Client: How can a small helical binder cover a patch of hydrophobic side chains while accommodating the charges of both signs around it? My target is cytochrome c from Paraburkholderia.

Target sequence: MKVMQRALCAAVVMFAAIQNGNAAAVNTSAGSAVFESQCVVCHQAGATGMEGLAPPLTKMPAVFASSEAGRAHLLHTLLNGMVGPITVDGGDFNFKMPSFAALSDADIANVANYLIFGVDKAPASTKPVTADAVAKARKATLTPDDVYAERAQVHGGGAQK

Starting minibinder: NAFMELQRLFPELLKVLKKLGKEDRKEIIEELREVVDNEDDAEEAIEKMRELIRRARRLIRRQ

Co-folded model of the target and the binder:
Amino acid sequence: MKVMQRALCAAVVMFAAIQNGNAAAVNTSAGSAVFESQCVVCHQAGATGMEGLAPPLTKMPAVFASSEAGRAHLLHTLLNGMVGPITVDGGDFNFKMPSFAALSDADIANVANYLIFGVDKAPASTKPVTADAVAKARKATLTPDDVYAERAQVHGGGAQK
Amino acid sequence: NAFMELQRLFPELLKVLKKLGKEDRKEIIEELREVVDNEDDAEEAIEKMRELIRRARRLIRRQ
């Protein structure tokens, strides 16, 4: 991995607060804290993105969460990273999404649910991400290129994300 | 160490990129992608990052 890619993967911020709020209702406050410490540098406040660098996350997380394959893809993107050109909401992006595999299963689930329910306002019927689902997704040994190829399959070949 | 310096420089560059106009930001981001994708040497990556920051700041001043 190139030196800059390694530097981008080093996540050192200590204030991922572990919320004691149970997932009986979807708890987005712990996920918001993970987003602010790990994601906001690129995806910006409100997950609105930065043109040319990081896509907005205001739609596609909820779209992916609407199916089992899409939910797995969202988790694979967070866990393994992704490379390759995509179009999201009419904007073009071809910057590396780094891997966040160093975060705990709970932190990954929390930030995924924050995006799905807190940012994207997915319907209440949407299946939330669990730490167990994250643990299962980790077992897929995917490269960032594999995650990019997977995106086309789960999104019906559309140039969205 | 060099990786810690890169970790410091990356958010710094992103802060200045937010202040640029669309075309200047796109140009700098394309060069940043080349560093991220291709640079093997940490000290060279640091120097390229510093140059990108300096160039972005110059462009901001001309706005």

Consultant: The binder's first two helices meet nonpolar target residues such as Met4, Val41, Leu53 and Phe95, with the target's charged Lys2, Arg6 and Glu51 nearby. All structures and binding outcomes here are computed predictions, not measurements. Each candidate is compared with the reference, the best design so far, and residues are the binder's unless I assign them to the target.

Client: What does L17Q/D41R do?

Consultant: It is predicted to weaken binding greatly. Leu17 only grazes target Met50, and Asp41 target Val3. The candidate has no reliable placement, and such light contacts don't explain the drop.

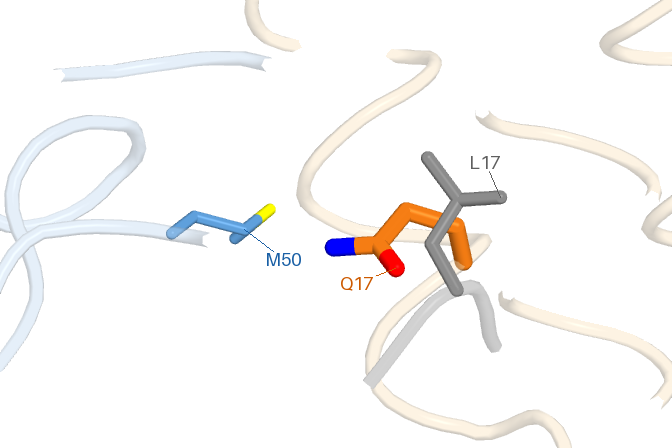
L17Q near target Met50, with the old side chain gray, the new one orange and target residues blue. These views use one predicted model apiece and draw its polar contacts as dashes; a bond that most other predictions lack is treated as absent in the text.

Client: And I29V/R33Y?

Consultant: That ranks far lower. Ile29 rests on target Gly52 and Leu53, and Arg33 on target Phe95. Valine may fall short, or tyrosine's rigid ring may fit poorly, but the new contacts are uncertain.

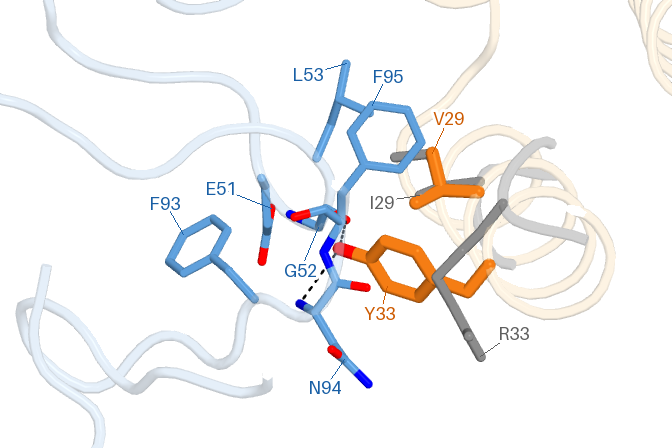
I29V/R33Y with target Gly52, Leu53 and Phe95.

Client: What about R25N/I29K?

Consultant: Predicted binding is much weaker. Asparagine cannot keep Arg25's salt bridge to target Glu51, and lysine brings charge to Ile29's nonpolar contact. Either could matter, though no dependable complex emerges.

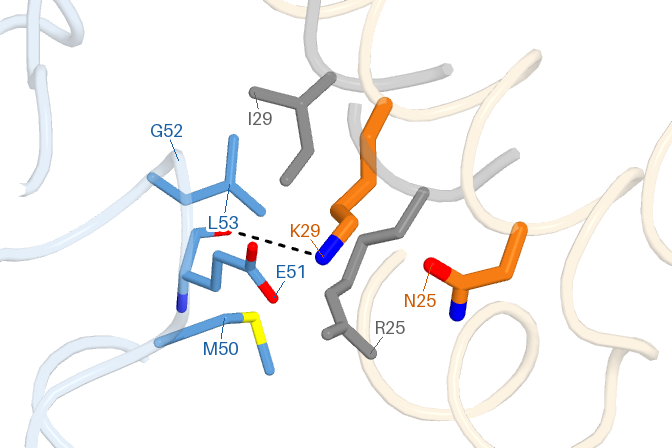
R25N/I29K beside target Met50, Glu51, Gly52 and Leu53.

Client: How does K18L/L32N fare?

Consultant: It ranks far worse. Lys18 hydrogen-bonds to target Gln44, which leucine's side chain cannot do, while Leu32 meets target Phe95, probably a poor partner for polar asparagine. The new arrangement is unresolved.

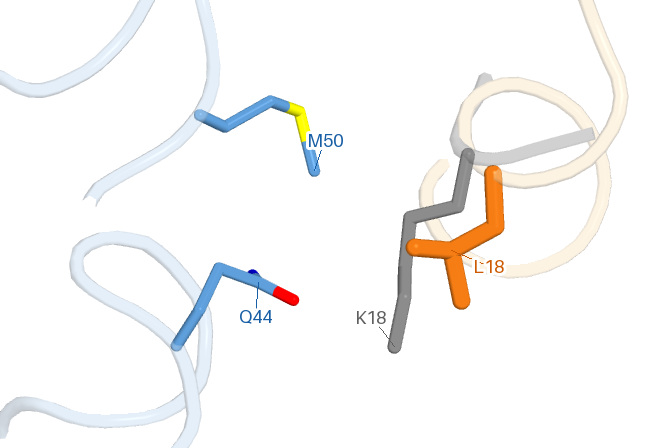
K18L overlaid on the reference pose, with target Gln44 and Met50.

Client: Suppose we take L14R/I29M.

Consultant: Predicted affinity is lower. Leu14 lies against target Val41, Cys42 and Leu53, a surface that may disfavor charged arginine. Methionine also reshapes the side chain at 29, and neither can be placed reliably.

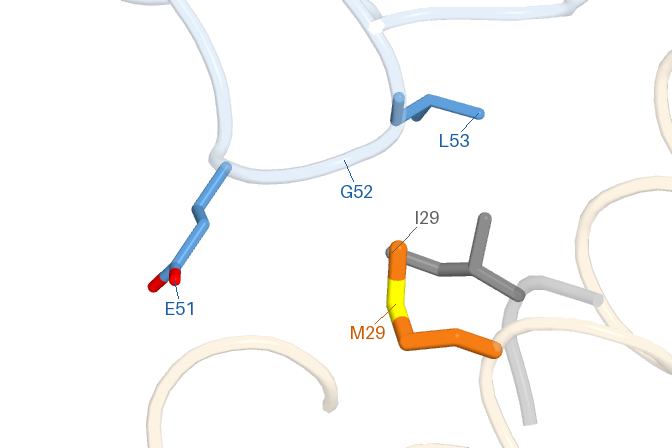
I29M near target Glu51, Gly52 and Leu53.

Client: What happens with F10M/D37N?

Consultant: It ranks lower. Phe10 spans target Met4, Leu8, Cys42 and Phe95, whereas Asp37 merely brushes target Lys2 and Gln5. I suspect the lost ring, although the candidate's geometry is uncertain.

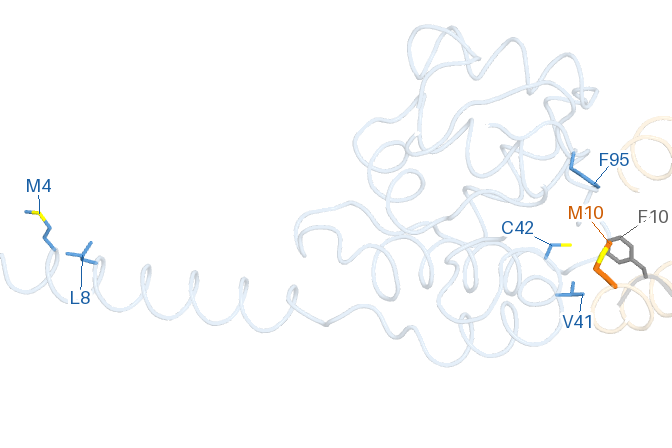
F10M among target Met4, Leu8, Val41, Cys42 and Phe95.

Client: And Q7L/K22Q?

Consultant: The pair is predicted to weaken binding. Gln7 hardly reaches target Ala7 and Ala10, but Lys22 forms a salt bridge with target Glu51. Losing that charge is a plausible cause, with no clear structure to confirm it.

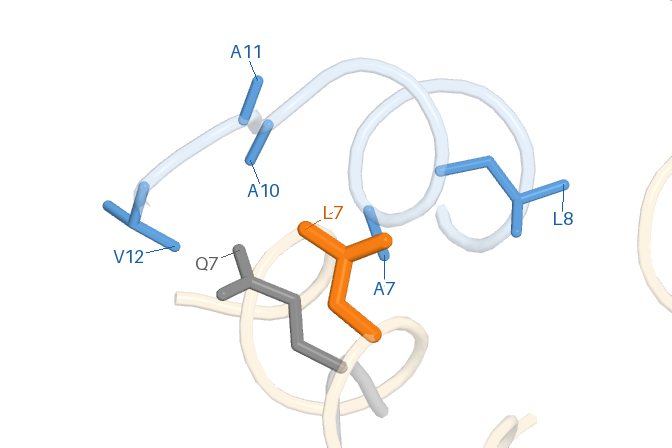
Q7L superimposed on the reference pose, near target Ala7, Ala10 and Ala11.

Client: What about Q7L/L17K?

Consultant: This candidate ranks far worse. It finds no convincing position, and the faint original contacts, with target Ala7, Ala10 and Met50, offer little explanation.

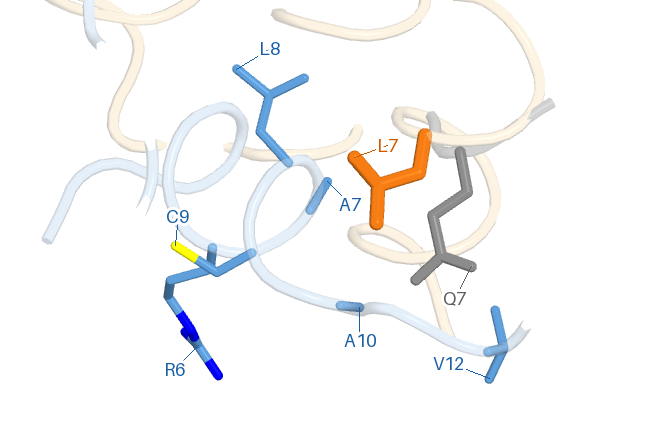
Q7L laid over the reference pose, with target Arg6, Ala7 and Ala10.

Client: How does I29L/V35I compare?

Consultant: Predicted binding is weaker. Leucine shifts the branch point of the side chain facing target Gly52 and Leu53, while isoleucine enlarges Val35, which skims target Met4. Shape may matter beyond hydrophobicity, though the new packing is unknown.

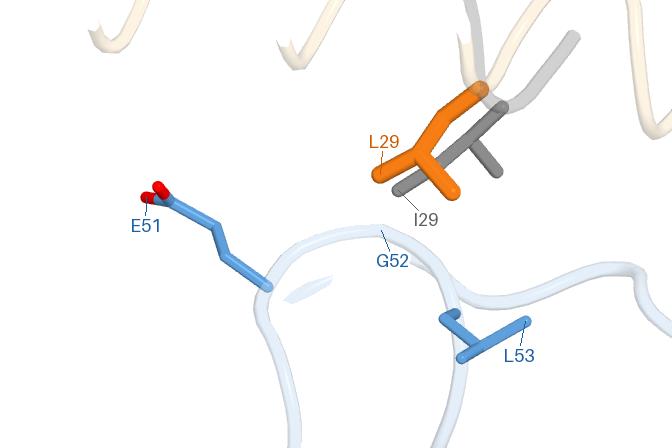
I29L beside target Glu51, Gly52 and Leu53.

Client: And L17Q/A42V?

Consultant: It ranks much lower. Leu17 and Ala42 only graze target Met50 and Val3 respectively, and their replacements have no trustworthy placement. Every polar replacement of Leu17 accompanies a large drop, hinting at a hydrophobic role, but none is isolated.

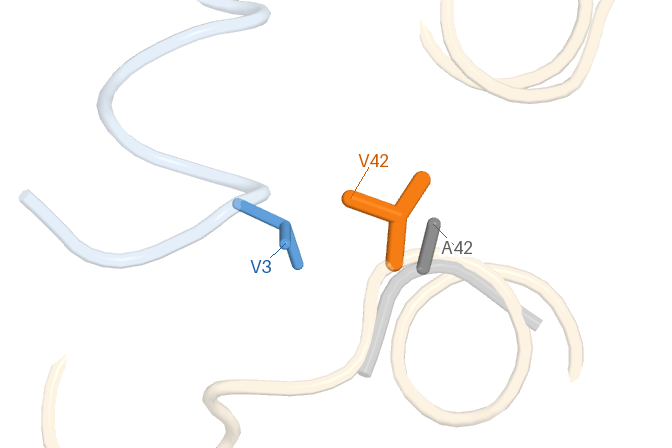
A42V overlaid on the reference pose, near target Val3.

Client: What does L32A/R33Y give?

Consultant: Much lower predicted affinity. Both original residues lean on target Phe95. Alanine may leave a gap that tyrosine cannot fill, though the complex is too uncertain to tell.

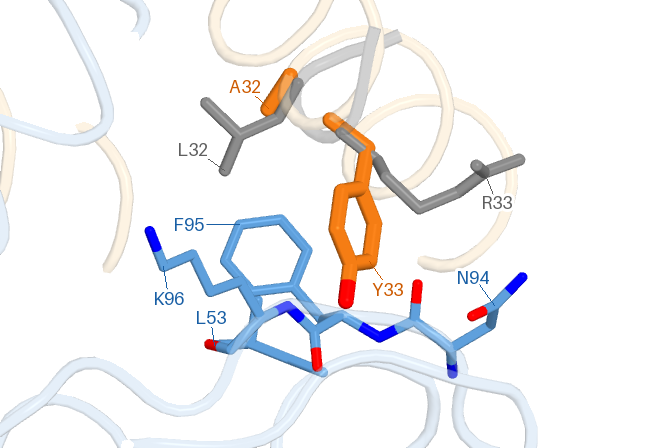
L32A/R33Y superimposed on the reference pose, with target Leu53, Asn94 and Phe95.

Client: How about P11T/K26L?

Consultant: It ranks higher and becomes the reference. Thr11 keeps proline's contact with target Val41, and Leu26 packs against target Glu51, where Lys26 has no steady partner. Arg25 trades its salt bridge with target Glu51 for contact with target Met50. The added packing may help, as may removing proline from a helix.

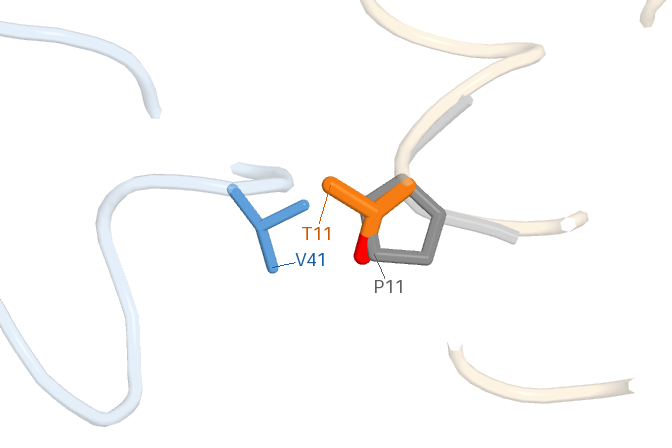
P11T beside target Val41.

Client: What happens with T11W/A45Y?

Consultant: Predicted binding is weaker. Thr11 sits against target Val41, and Ala45 scarcely reaches target Val3. The bulky rings might crowd these spots, but their positions are unresolved.

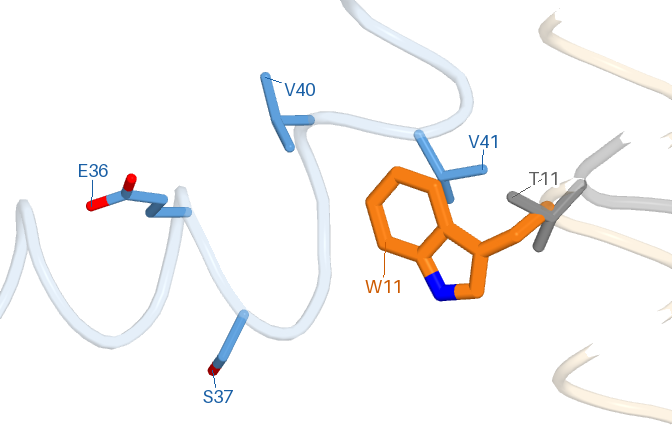
T11W near target Glu36, Ser37, Val40 and Val41.

Client: And K22R/R33K?

Consultant: This is predicted to strengthen binding, so both replacements join the reference. Arg22 preserves the salt bridge to target Glu51. Lys33 still meets target Phe95, and adds packing with target Asn94 and a hydrogen bond to its backbone. Those gains may outweigh Phe10 losing target Phe95 and Arg25 losing target Met50, though neither replacement earns the credit alone.

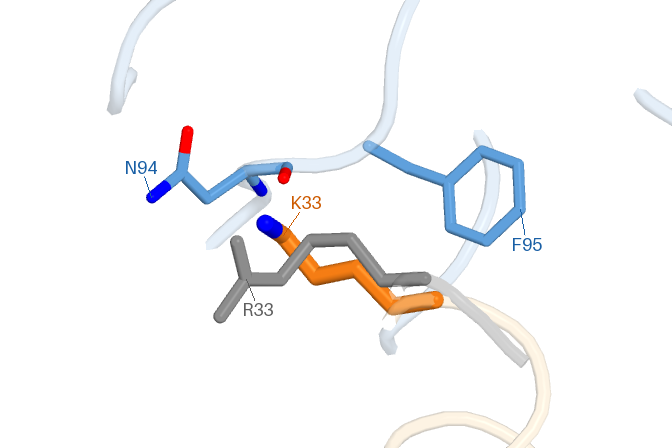
R33K with target Asn94 and Phe95.

Client: How does F10Y/I29V fare?

Consultant: It ranks far lower. In this reference, Phe10 touches target Leu8, Val41 and Cys42, and Ile29 touches target Gly52. Burying a hydroxyl or shortening the isoleucine could be costly, but no reliable structure distinguishes the two.

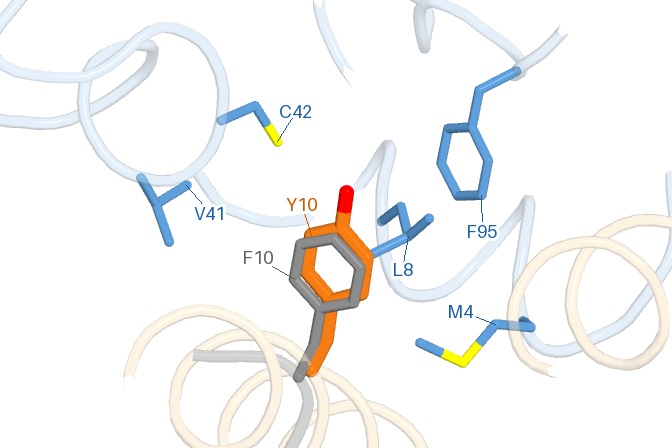
F10Y among target Met4, Leu8, Val41, Cys42 and Phe95.

Client: What about F3D/L14V?

Consultant: Predicted affinity is much higher, making this the reference. Phe3 lies against target Val3 and Ala7; Asp3 keeps the alanine contact and forms a salt bridge with target Arg6. Val14 retains target Val41 but gives up leucine's contacts with target Cys42 and Leu53, while Arg25 regains target Met50. The charge pair is a plausible contributor, though the smaller side chain at 14 could also improve the fit.

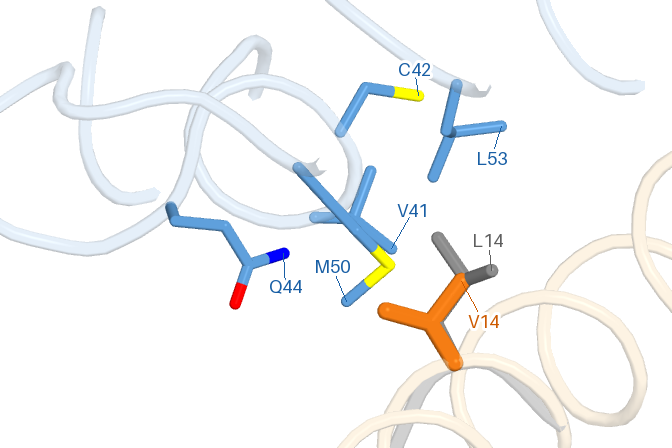
L14V with target Val41, Cys42 and Leu53.

Client: Which design comes out best overall?

Consultant: The one carrying F3D/P11T/L14V/K22R/K26L/R33K. It ranks far better than the start, and its interface is predicted with confidence.

Final sequence: NADMELQRLFTELVKVLKKLGREDRLEIIEELKEVVDNEDDAEEAIEKMRELIRRARRLIRRQ

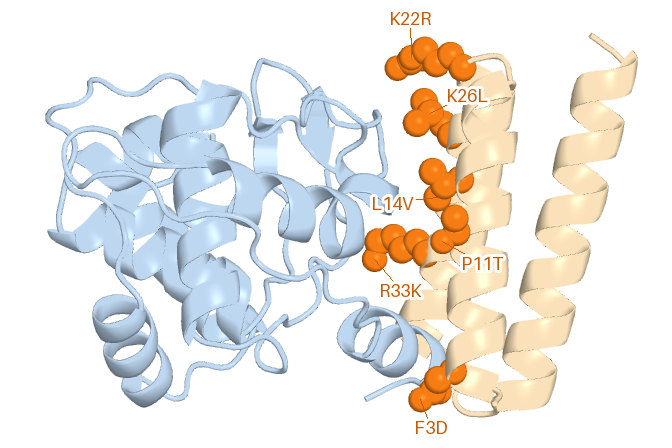
The final complex, with the target pale blue, the binder pale orange and side chains that differ from the start as orange spheres.

Client: So what does this target want from a binder?

Consultant: The predictions favor a hydrophobic center: Leu6 against target Met4 and Ala7, Phe10 and Val14 at target Val41, Leu17 at target Met50, and Ile29, Leu32 and Val36 around target Phe95.

Around that center, they favor complementary charges: Asp3 for target Arg6, Asp40 for target Lys2, and Arg22 for target Glu51, with Leu26 packed alongside. Hydrogen bonds link Lys33 to the backbone of target Asn94, and Glu39's backbone to that of target Val3.

They disfavor candidates that replace Phe10 or Ile29, even conservatively, make Leu17 polar, make Leu32 small or polar, remove the charge at 22, or put tryptophan at 11, arginine at 14 or tyrosine at 33. Because the replacements all come in pairs, each single-position preference remains an inference.